# Reading a nanobody interface on a Campylobacter plasmid stabilization protein

The target is a plasmid stabilization system protein from Campylobacter, or possibly one domain of it. Its binding site is a largely helical face bordered by a strand near the amino terminus.

Target sequence: MNIKFSERFHQNLDEILAFIAKDSIEKAVKFRDELYEKISGAAFMPRRFRKNGLTANDNIRDLIFKGYVVIFEISDENIEILGIYKNNLWQKP

Starting binder, a nanobody of 123 residues: EVQLVESGGGLVKPGGSLRLSCAASGRTGGILSMAWFRQAPGKEREFVSAITYGGSTFYADSVKGRFTISRDNAKNSLYLQMNSLRAEDTAVYYCAAVAMEYDGGVPYLTMYWGQGTLVTVSS

Computed backbone of the complex, before any changes:
């Protein structure tokens, strides 16, 4: 099983990192490093994570990280990281 | 690439203890999280415990309070202290690691597995 990152995830993350870097490059690097570490741990027990409320697909899960939601999909061969989004109180499923 | 070699398995009586070790070698600088899995005969491989590079730990409900995971980042080694062993803990125990690697400057994560070490809990 491998962990794949979607192009959308890379685009999402680049925007988040650019935002944090306006305040501090060091904070942006720390955010990135901790995020990848968190994702790496999820790969061992992906089904322990909350099912995504926006889909009926039990294979799509949410990983919460520092006010962001990482959405990933579990398959027989891979875990694919679909995107990372700001957890917004106004935003609906 | 990363290579993982488990050791410390053996025969132990119920209620006994064992300490498993896993040594990582090769391109170990990208290792982020490590874990133990186990597979009993005729059963699917199941999660036992995981530890992140930063030291956060996770345990299957069946082993909480009895097993303790730890790692030595300087030695690229993973450990599992198994106490209060039961017959149902009998399995081949596998070491796993997730490492960050790069292809043309693009990061990706790869999962590596060891060959396993047998733990038998029997009277």

Every structure and every verdict on binding here comes from computation, not experiment. Residues are numbered sequentially along each chain, without an antibody numbering scheme.

At the start, the binder's Ala35, Phe37, Phe47 and Ala50 gather around target Phe44. Of the three binding loops, CDR1 meets target Tyr36 and Ser40, CDR2 meets target Glu37, and CDR3 reaches the strand at target Ile3. Each step edits the binder and is judged against the parent sequence, meaning the best design so far.

## CDR2 and the Phe44 patch

In CDR2, Thr52 rests against target Glu37 and hydrogen-bonds to it, while Tyr53 bonds to the same residue through its backbone. Before p.Thr52Ser/p.Tyr53Phe goes on an order sheet, is it predicted to hurt binding?

No, it is predicted to help, and the pair enters the parent sequence. Ser52 still touches Glu37 but lacks the hydrogen bond, Phe53 keeps the backbone bond, and binder Pro107 now meets target His10. These contacts do not clearly explain the gain, and neither edit can be credited alone.

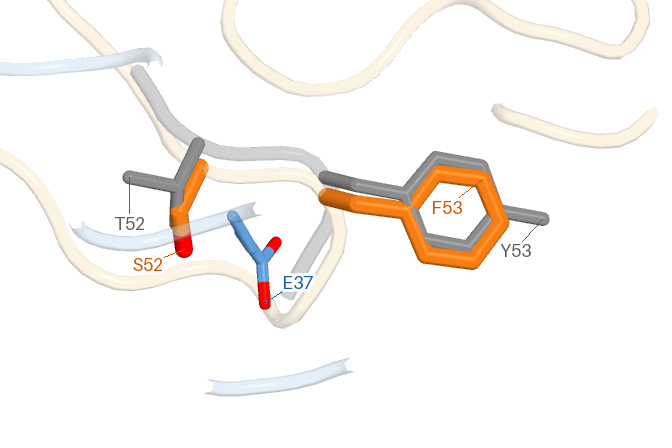
The p.Thr52Ser/p.Tyr53Phe edits beside target Glu37, with old side chains gray, new ones orange and the target blue. Only one of the repeated predictions is pictured each time, with dashes for its possible hydrogen bonds; the description keeps to bonds found in a majority of the models.

Met34 in CDR1 only grazes target Phe44, whereas Met111 in CDR3 lies against target Ala43 and Phe44. Should p.Met34Leu/p.Met111Tyr be considered a gain-of-binding variant?

No, predicted binding falls sharply, and the parent sequence stays. No reliable bound arrangement emerges. A rigid tyrosine may fit poorly where flexible methionine lay, though the edit at position 34 could also be responsible.

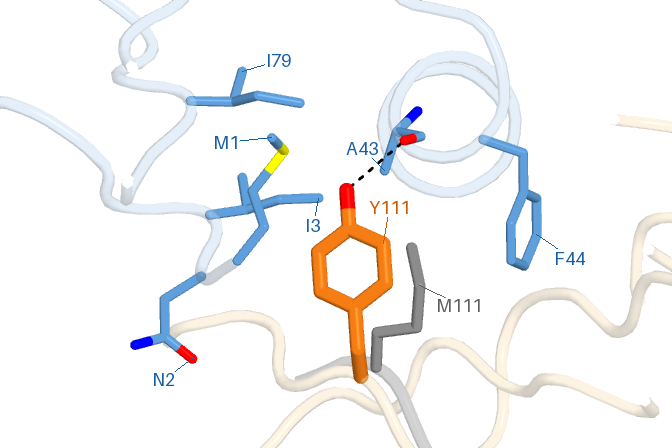
The p.Met111Tyr edit near target Met1, Ile3, Ala43 and Phe44.

## CDR1 and the edge of CDR3

Leu32 in CDR1 lies across target Tyr36, Glu37 and Ser40. Does p.Leu32Asn undermine what the parent sequence already does well?

Yes, severely in the prediction, and the edit is dropped. The binder can no longer be placed with confidence. Asparagine is near leucine in size but polar, which suggests that the surface beside the target's Tyr36 ring prefers a hydrocarbon partner.

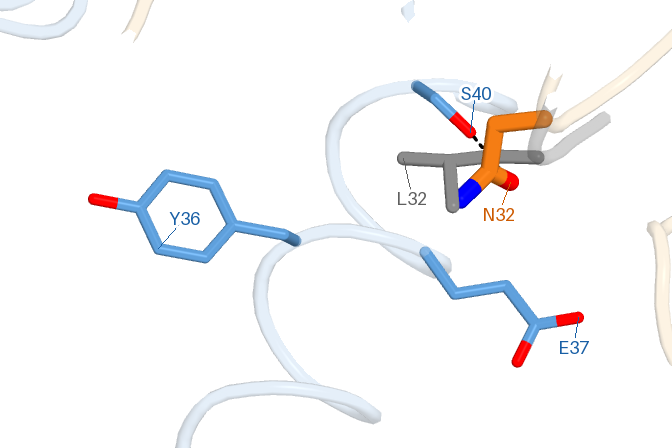
The p.Leu32Asn edit with target Tyr36, Glu37 and Ser40.

Next to that same leucine, binder Ser33 hydrogen-bonds to target Ser40 and sits against both it and Phe44. Does p.Leu32Gln/p.Ser33Lys leave binding unchanged?

No, computed binding goes far down, so neither edit is kept. There is no trustworthy complex to inspect. Glutamine makes a hydrophobic position polar and lysine puts a long, charged chain in place of a small one, so either could account for the loss.

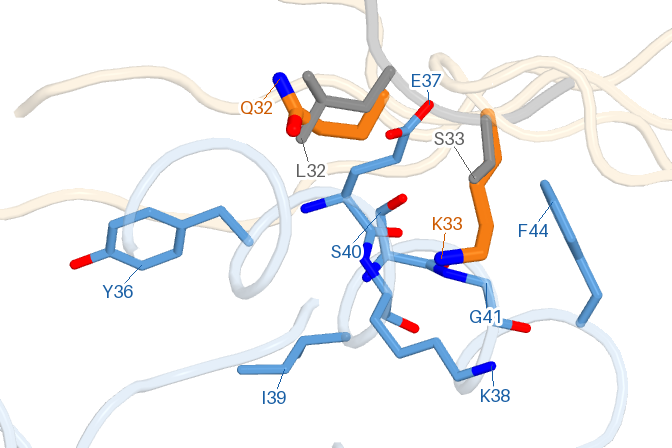
The p.Leu32Gln/p.Ser33Lys variant laid onto the parent sequence's pose, near target Tyr36, Glu37, Ser40 and Phe44.

Tyr108 in CDR3 just brushes target Ile3 and Phe5. If p.Tyr108Ile were ordered, should we expect binding to suffer?

No, it is essentially neutral in the model, and the parent sequence keeps tyrosine. Ile108 lightly touches Phe5, and binder Pro107 loses its contact with target His10. Neither the tyrosine ring nor that proline contact appears essential.

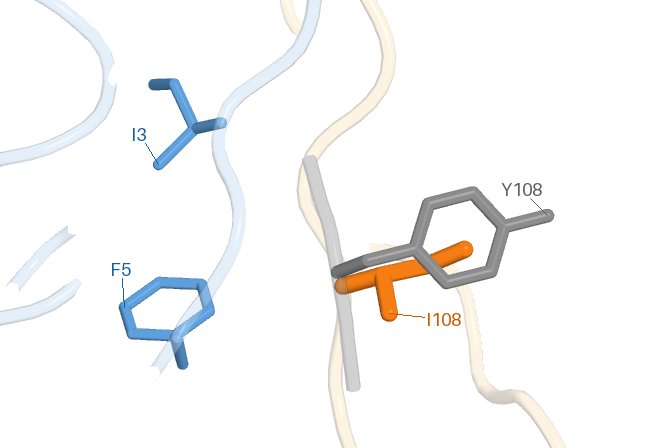
The p.Tyr108Ile edit beside target Ile3 and Phe5.

Back in CDR1, Ser33 offers a small hydroxyl-bearing side chain to target Ser40 and Phe44. Does p.Ser33Gly count as a gain-of-binding variant?

No, it loses a great deal of predicted binding and is set aside. Its placement on the target is uncertain. Glycine removes the side chain and loosens the backbone, so the cost may lie in lost contact, a floppier loop or both.

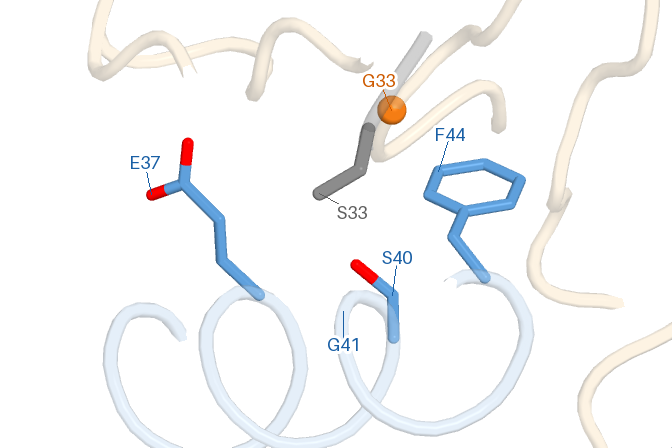
The p.Ser33Gly edit with target Glu37, Ser40, Gly41 and Phe44.

Aspartate, like serine, is short and can accept hydrogen bonds. With Ser33 bonded to target Ser40 and touching Phe44, does p.Ser33Asp undermine the parent sequence?

Yes, modelled binding is plainly weaker, though the fall is smaller than with glycine, and serine stays. Again no dependable pose is found. A carboxylate is probably costly to shield from water beside an aromatic ring, and target Glu37 may repel it.

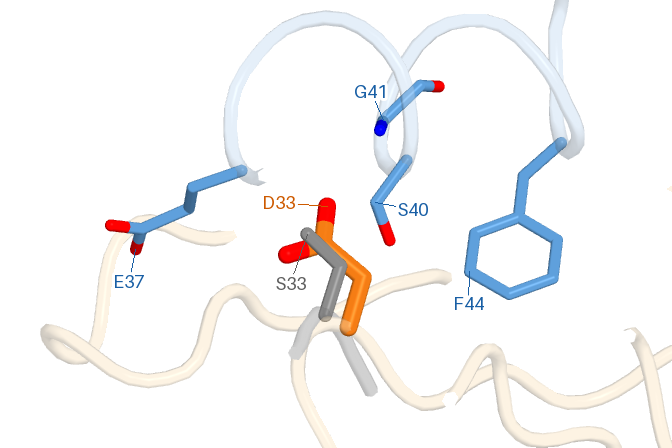
The p.Ser33Asp edit among target Glu37, Ser40, Gly41 and Phe44.

Ala35 in CDR1 sits against target Phe44, while Tyr108 in CDR3 skims target Ile3 and Phe5. Is binding the same after p.Ala35Lys/p.Tyr108Arg?

No, it is predicted to drop steeply, and the pair is discarded. The model cannot settle on a complex. Lysine crowding Phe44 is a plausible cause, since position 108 tolerates isoleucine, but arginine there is not tested separately.

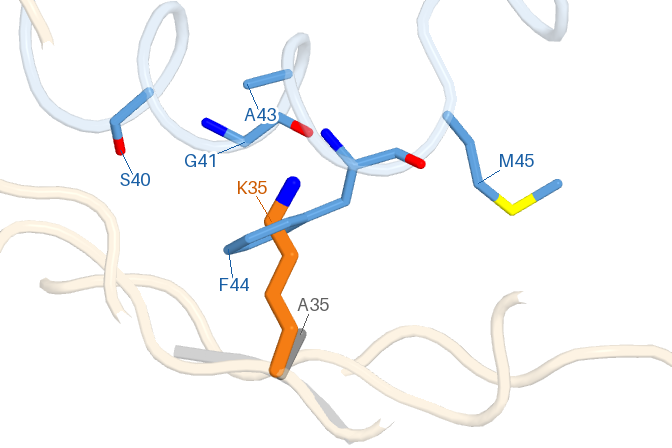
The p.Ala35Lys edit, with the variant laid onto the parent sequence's pose, near target Ala43, Phe44 and Met45.

## CDR3 and the helical face

Met111 in CDR3 covers target Ala43 and Phe44. Before ordering p.Met111Val, should we expect it to hurt binding?

Yes, predicted binding suffers, and methionine remains. Val111 makes only glancing contact with target Met1, Asn2 and Ala43. Binder Pro107 gains target Tyr36, but binder Ala50 leaves target Phe44, and binder Ser52 and Gly54 lose their contacts with target Glu37. Valine seems too short to reach Phe44, and the binder may shift as a result.

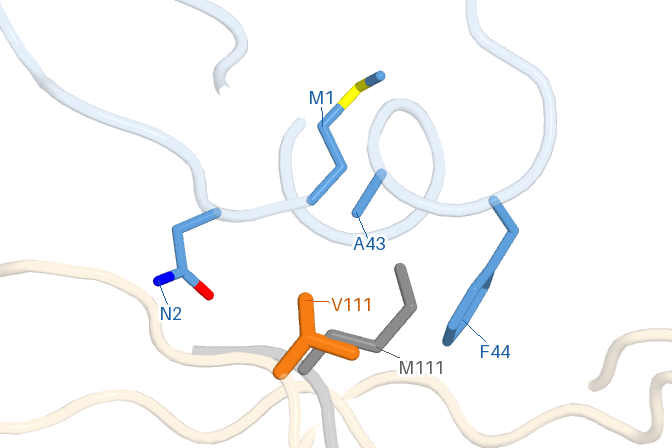
The p.Met111Val edit with target Met1, Asn2, Ala43 and Phe44.

Val106 in CDR3 scarcely reaches target His10. Should p.Val106Tyr be called a gain-of-binding variant?

No, computed binding is about level, and the edit is not carried forward. Tyr106 does settle against His10. Fuller contact at this edge of the site apparently adds little.

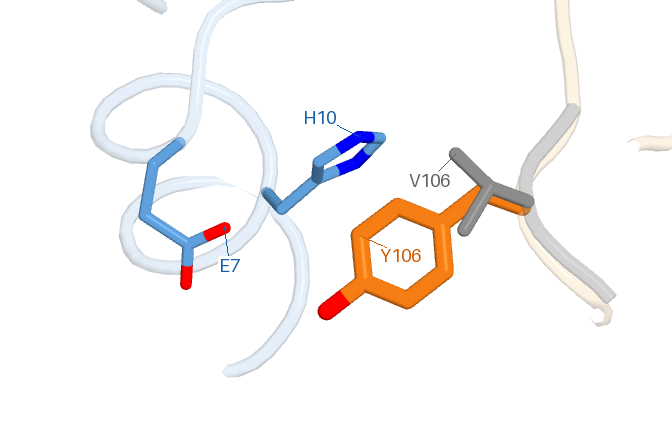
The p.Val106Tyr edit near target Glu7 and His10.

Also in CDR3, Val98 touches target Ser40 and Phe44. Binder Leu109 forms a backbone-to-backbone hydrogen bond with target Ile3 and nestles among Ile3, Phe5, Ile39 and Ser40. Does p.Val98Gln/p.Leu109Val undermine this arrangement?

Yes, the predicted loss is large, and the parent sequence stands. No convincing pose remains. Added polarity beside Phe44 and a shorter reach into the hydrophobic groove could both contribute, and this step cannot separate them.

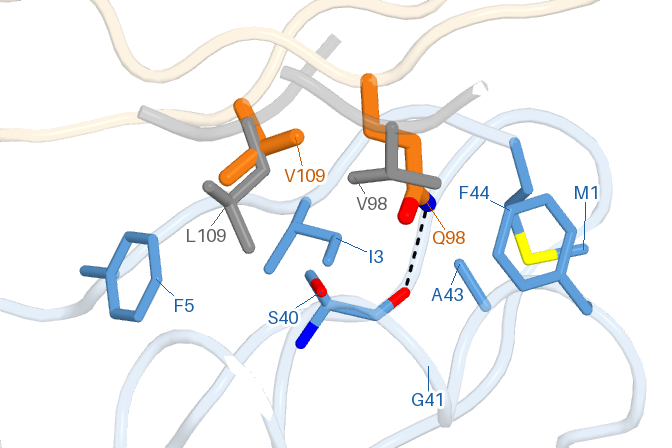
The p.Val98Gln/p.Leu109Val edits with target Ile3, Phe5, Ser40 and Phe44.

In CDR2, Ser52 touches target Glu37, and the Phe53 backbone hydrogen-bonds to it. Does p.Ser52Lys/p.Phe53Asn leave binding where it is?

No, modelled binding goes down, and the pair is left behind. Both Glu37 contacts persist, but Lys52 lies close to target Lys38, and binder Ser33 loses its packing against target Ser40. Repulsion between the lysines is a reasonable explanation, although losing the ring at position 53 may matter too.

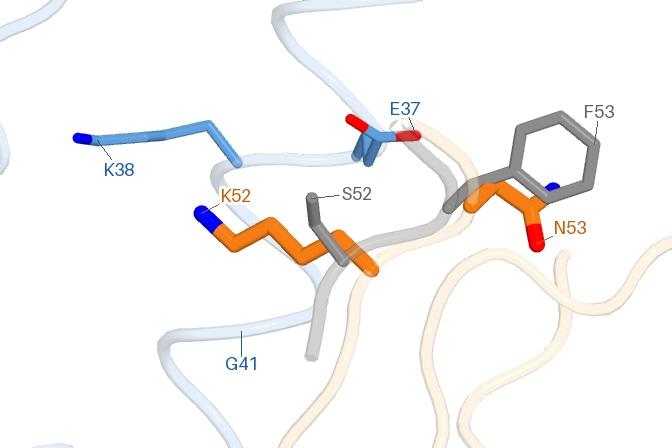
The p.Ser52Lys/p.Phe53Asn edits beside target Glu37, Lys38 and Gly41.

Ser33 in CDR1 touches both a polar target residue, Ser40, and a hydrophobic one, Phe44. Would p.Ser33Leu, if ordered, be expected to hurt binding?

Yes, predicted binding suffers badly, and serine is retained. The variant has no credible docked position. Leucine probably crowds the site and offers no side-chain hydrogen bond. Together with glycine and aspartate, it points to a need for a small, neutral hydrogen-bonding residue.

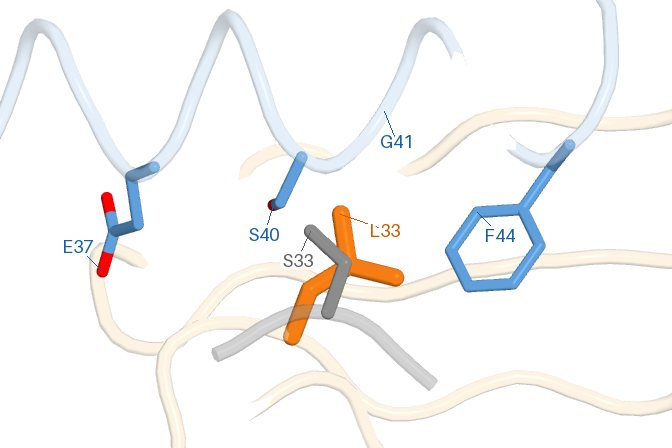
The p.Ser33Leu edit facing target Glu37, Ser40, Gly41 and Phe44.

Binder Val98 rests on target Ser40 and Phe44, and isoleucine is one carbon larger. Is p.Val98Ile a gain-of-binding variant?

No, it loses binding in the prediction and is not adopted. Ile98 keeps both contacts and adds target Ile3, while binder Pro107 gains target Tyr36. However, binder Leu109 no longer reaches target Ile39, so the extra bulk may displace a more valuable neighbor.

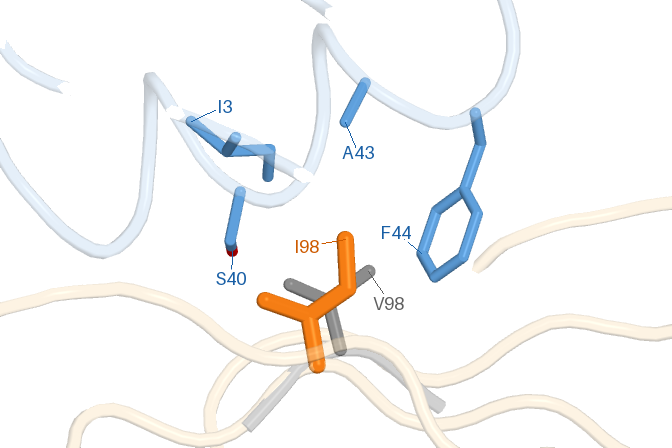
The p.Val98Ile edit with target Ile3, Ser40, Ala43 and Phe44.

In CDR1, Leu32 spans target Tyr36, Glu37 and Ser40. Does p.Leu32Thr undercut what the parent sequence achieves there?

Yes, computed binding is far weaker, and leucine stays. The complex is too uncertain to yield contacts. Threonine is shorter and more polar, so, like asparagine, it probably cannot replace leucine's hydrophobic surface.

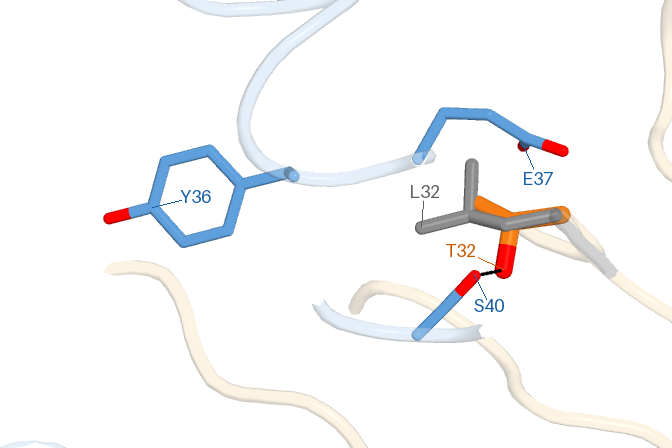
The p.Leu32Thr edit against target Tyr36, Glu37 and Ser40.

## The groove beside the strand and the rim

Leu109 in CDR3 sits among target Ile3, Phe5, Ile39 and Ser40, its backbone bonded to that of Ile3. Does p.Leu109Phe leave binding unchanged?

No, predicted binding goes up, and the edit joins the parent sequence. Phe109 preserves all those contacts and also reaches target Tyr36. Elsewhere, binder Phe53 now leans on target Glu37, and binder Phe58 on target Arg48. The larger nonpolar ring likely fills the groove between strand and helix more completely.

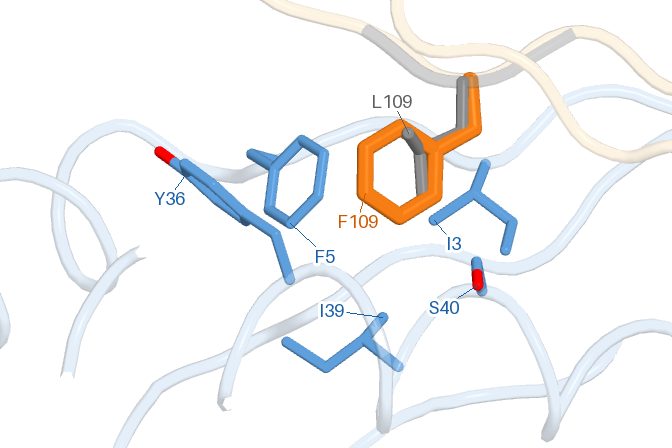
The p.Leu109Phe edit among target Ile3, Phe5, Tyr36, Ile39 and Ser40.

Binder Phe109 now contacts target Ile3, Phe5, Tyr36, Ile39 and Ser40. Before p.Phe109His goes on an order sheet, does exchanging one ring for another hurt binding?

Yes, the model predicts a heavy loss, and phenylalanine is kept. The binder cannot be positioned reliably. Histidine is smaller and more polar, and since leucine serves reasonably here, hydrophobicity seems to matter more than having a ring.

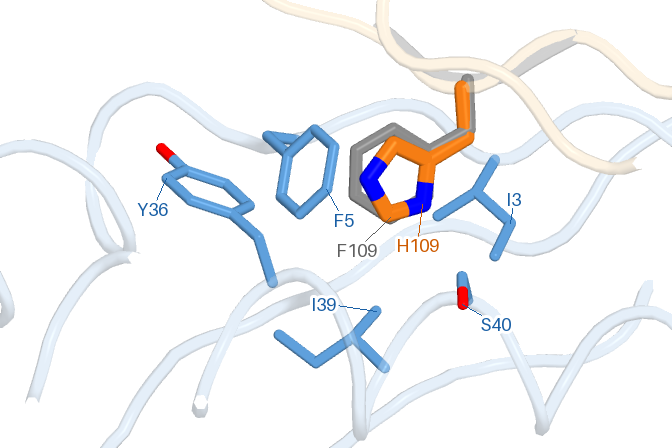
The p.Phe109His edit with target Ile3, Phe5, Tyr36, Ile39 and Ser40.

Phe58 in CDR2 lies against target Arg48. Should p.Phe58Glu be considered a gain-of-binding variant?

Yes, it gains predicted binding and becomes the parent sequence. Glu58 forms a salt bridge with Arg48. At the rim, where water can probably still reach both charges, pairing them appears more useful than laying a ring against the arginine.

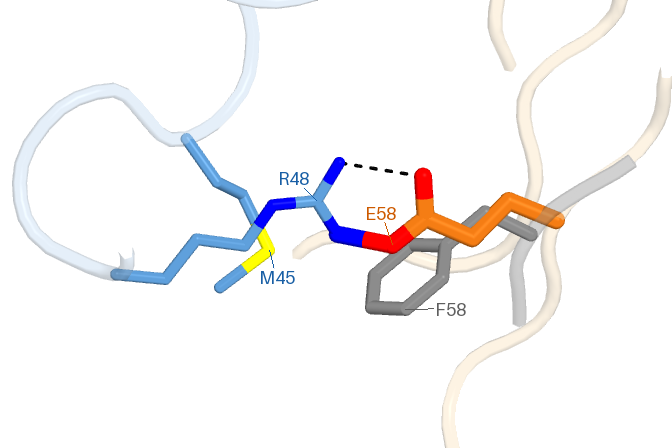
The p.Phe58Glu edit near target Met45 and Arg48.

## The whole interface

The best design overall carries p.Thr52Ser/p.Tyr53Phe/p.Phe58Glu/p.Leu109Phe. It ranks far above the start in predicted binding, and its interface is modelled with moderate confidence.

Final sequence: EVQLVESGGGLVKPGGSLRLSCAASGRTGGILSMAWFRQAPGKEREFVSAISFGGSTEYADSVKGRFTISRDNAKNSLYLQMNSLRAEDTAVYYCAAVAMEYDGGVPYFTMYWGQGTLVTVSS

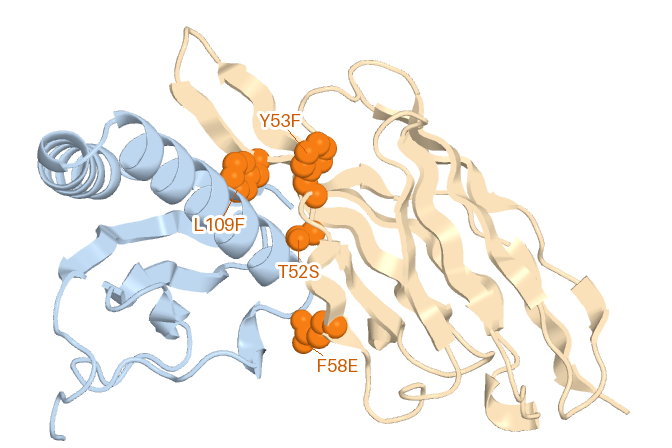
The final complex, with the target pale blue, the binder pale orange and side chains that differ from the start as orange spheres.

The predictions favor a closely fitted hydrophobic center. Binder Ala35, Phe37, Phe47, Ala50, Val98 and Met111 surround target Phe44, although positions 37, 47 and 50 are never varied. Valine suits position 98 better than isoleucine, and long, flexible methionine suits 111 better than valine. In CDR1, the preference is for hydrophobic Leu32 against target Tyr36 and small, neutral Ser33 bonded to target Ser40. Binder position 109 does best with a large nonpolar side chain, phenylalanine, while its backbone pairs with target Ile3.

Around that center, the predictions favor glutamate at binder position 58 opposite target Arg48, and the binder's Ser52 and Phe53 as a pair near target Glu37. Positions 106 and 108 each tolerate a substitution without benefit. The models argue against polar residues at binder positions 32 and 109, against resizing or charging Ser33 and, less certainly because the edits are paired, against lysine beside target Phe44 or Lys38.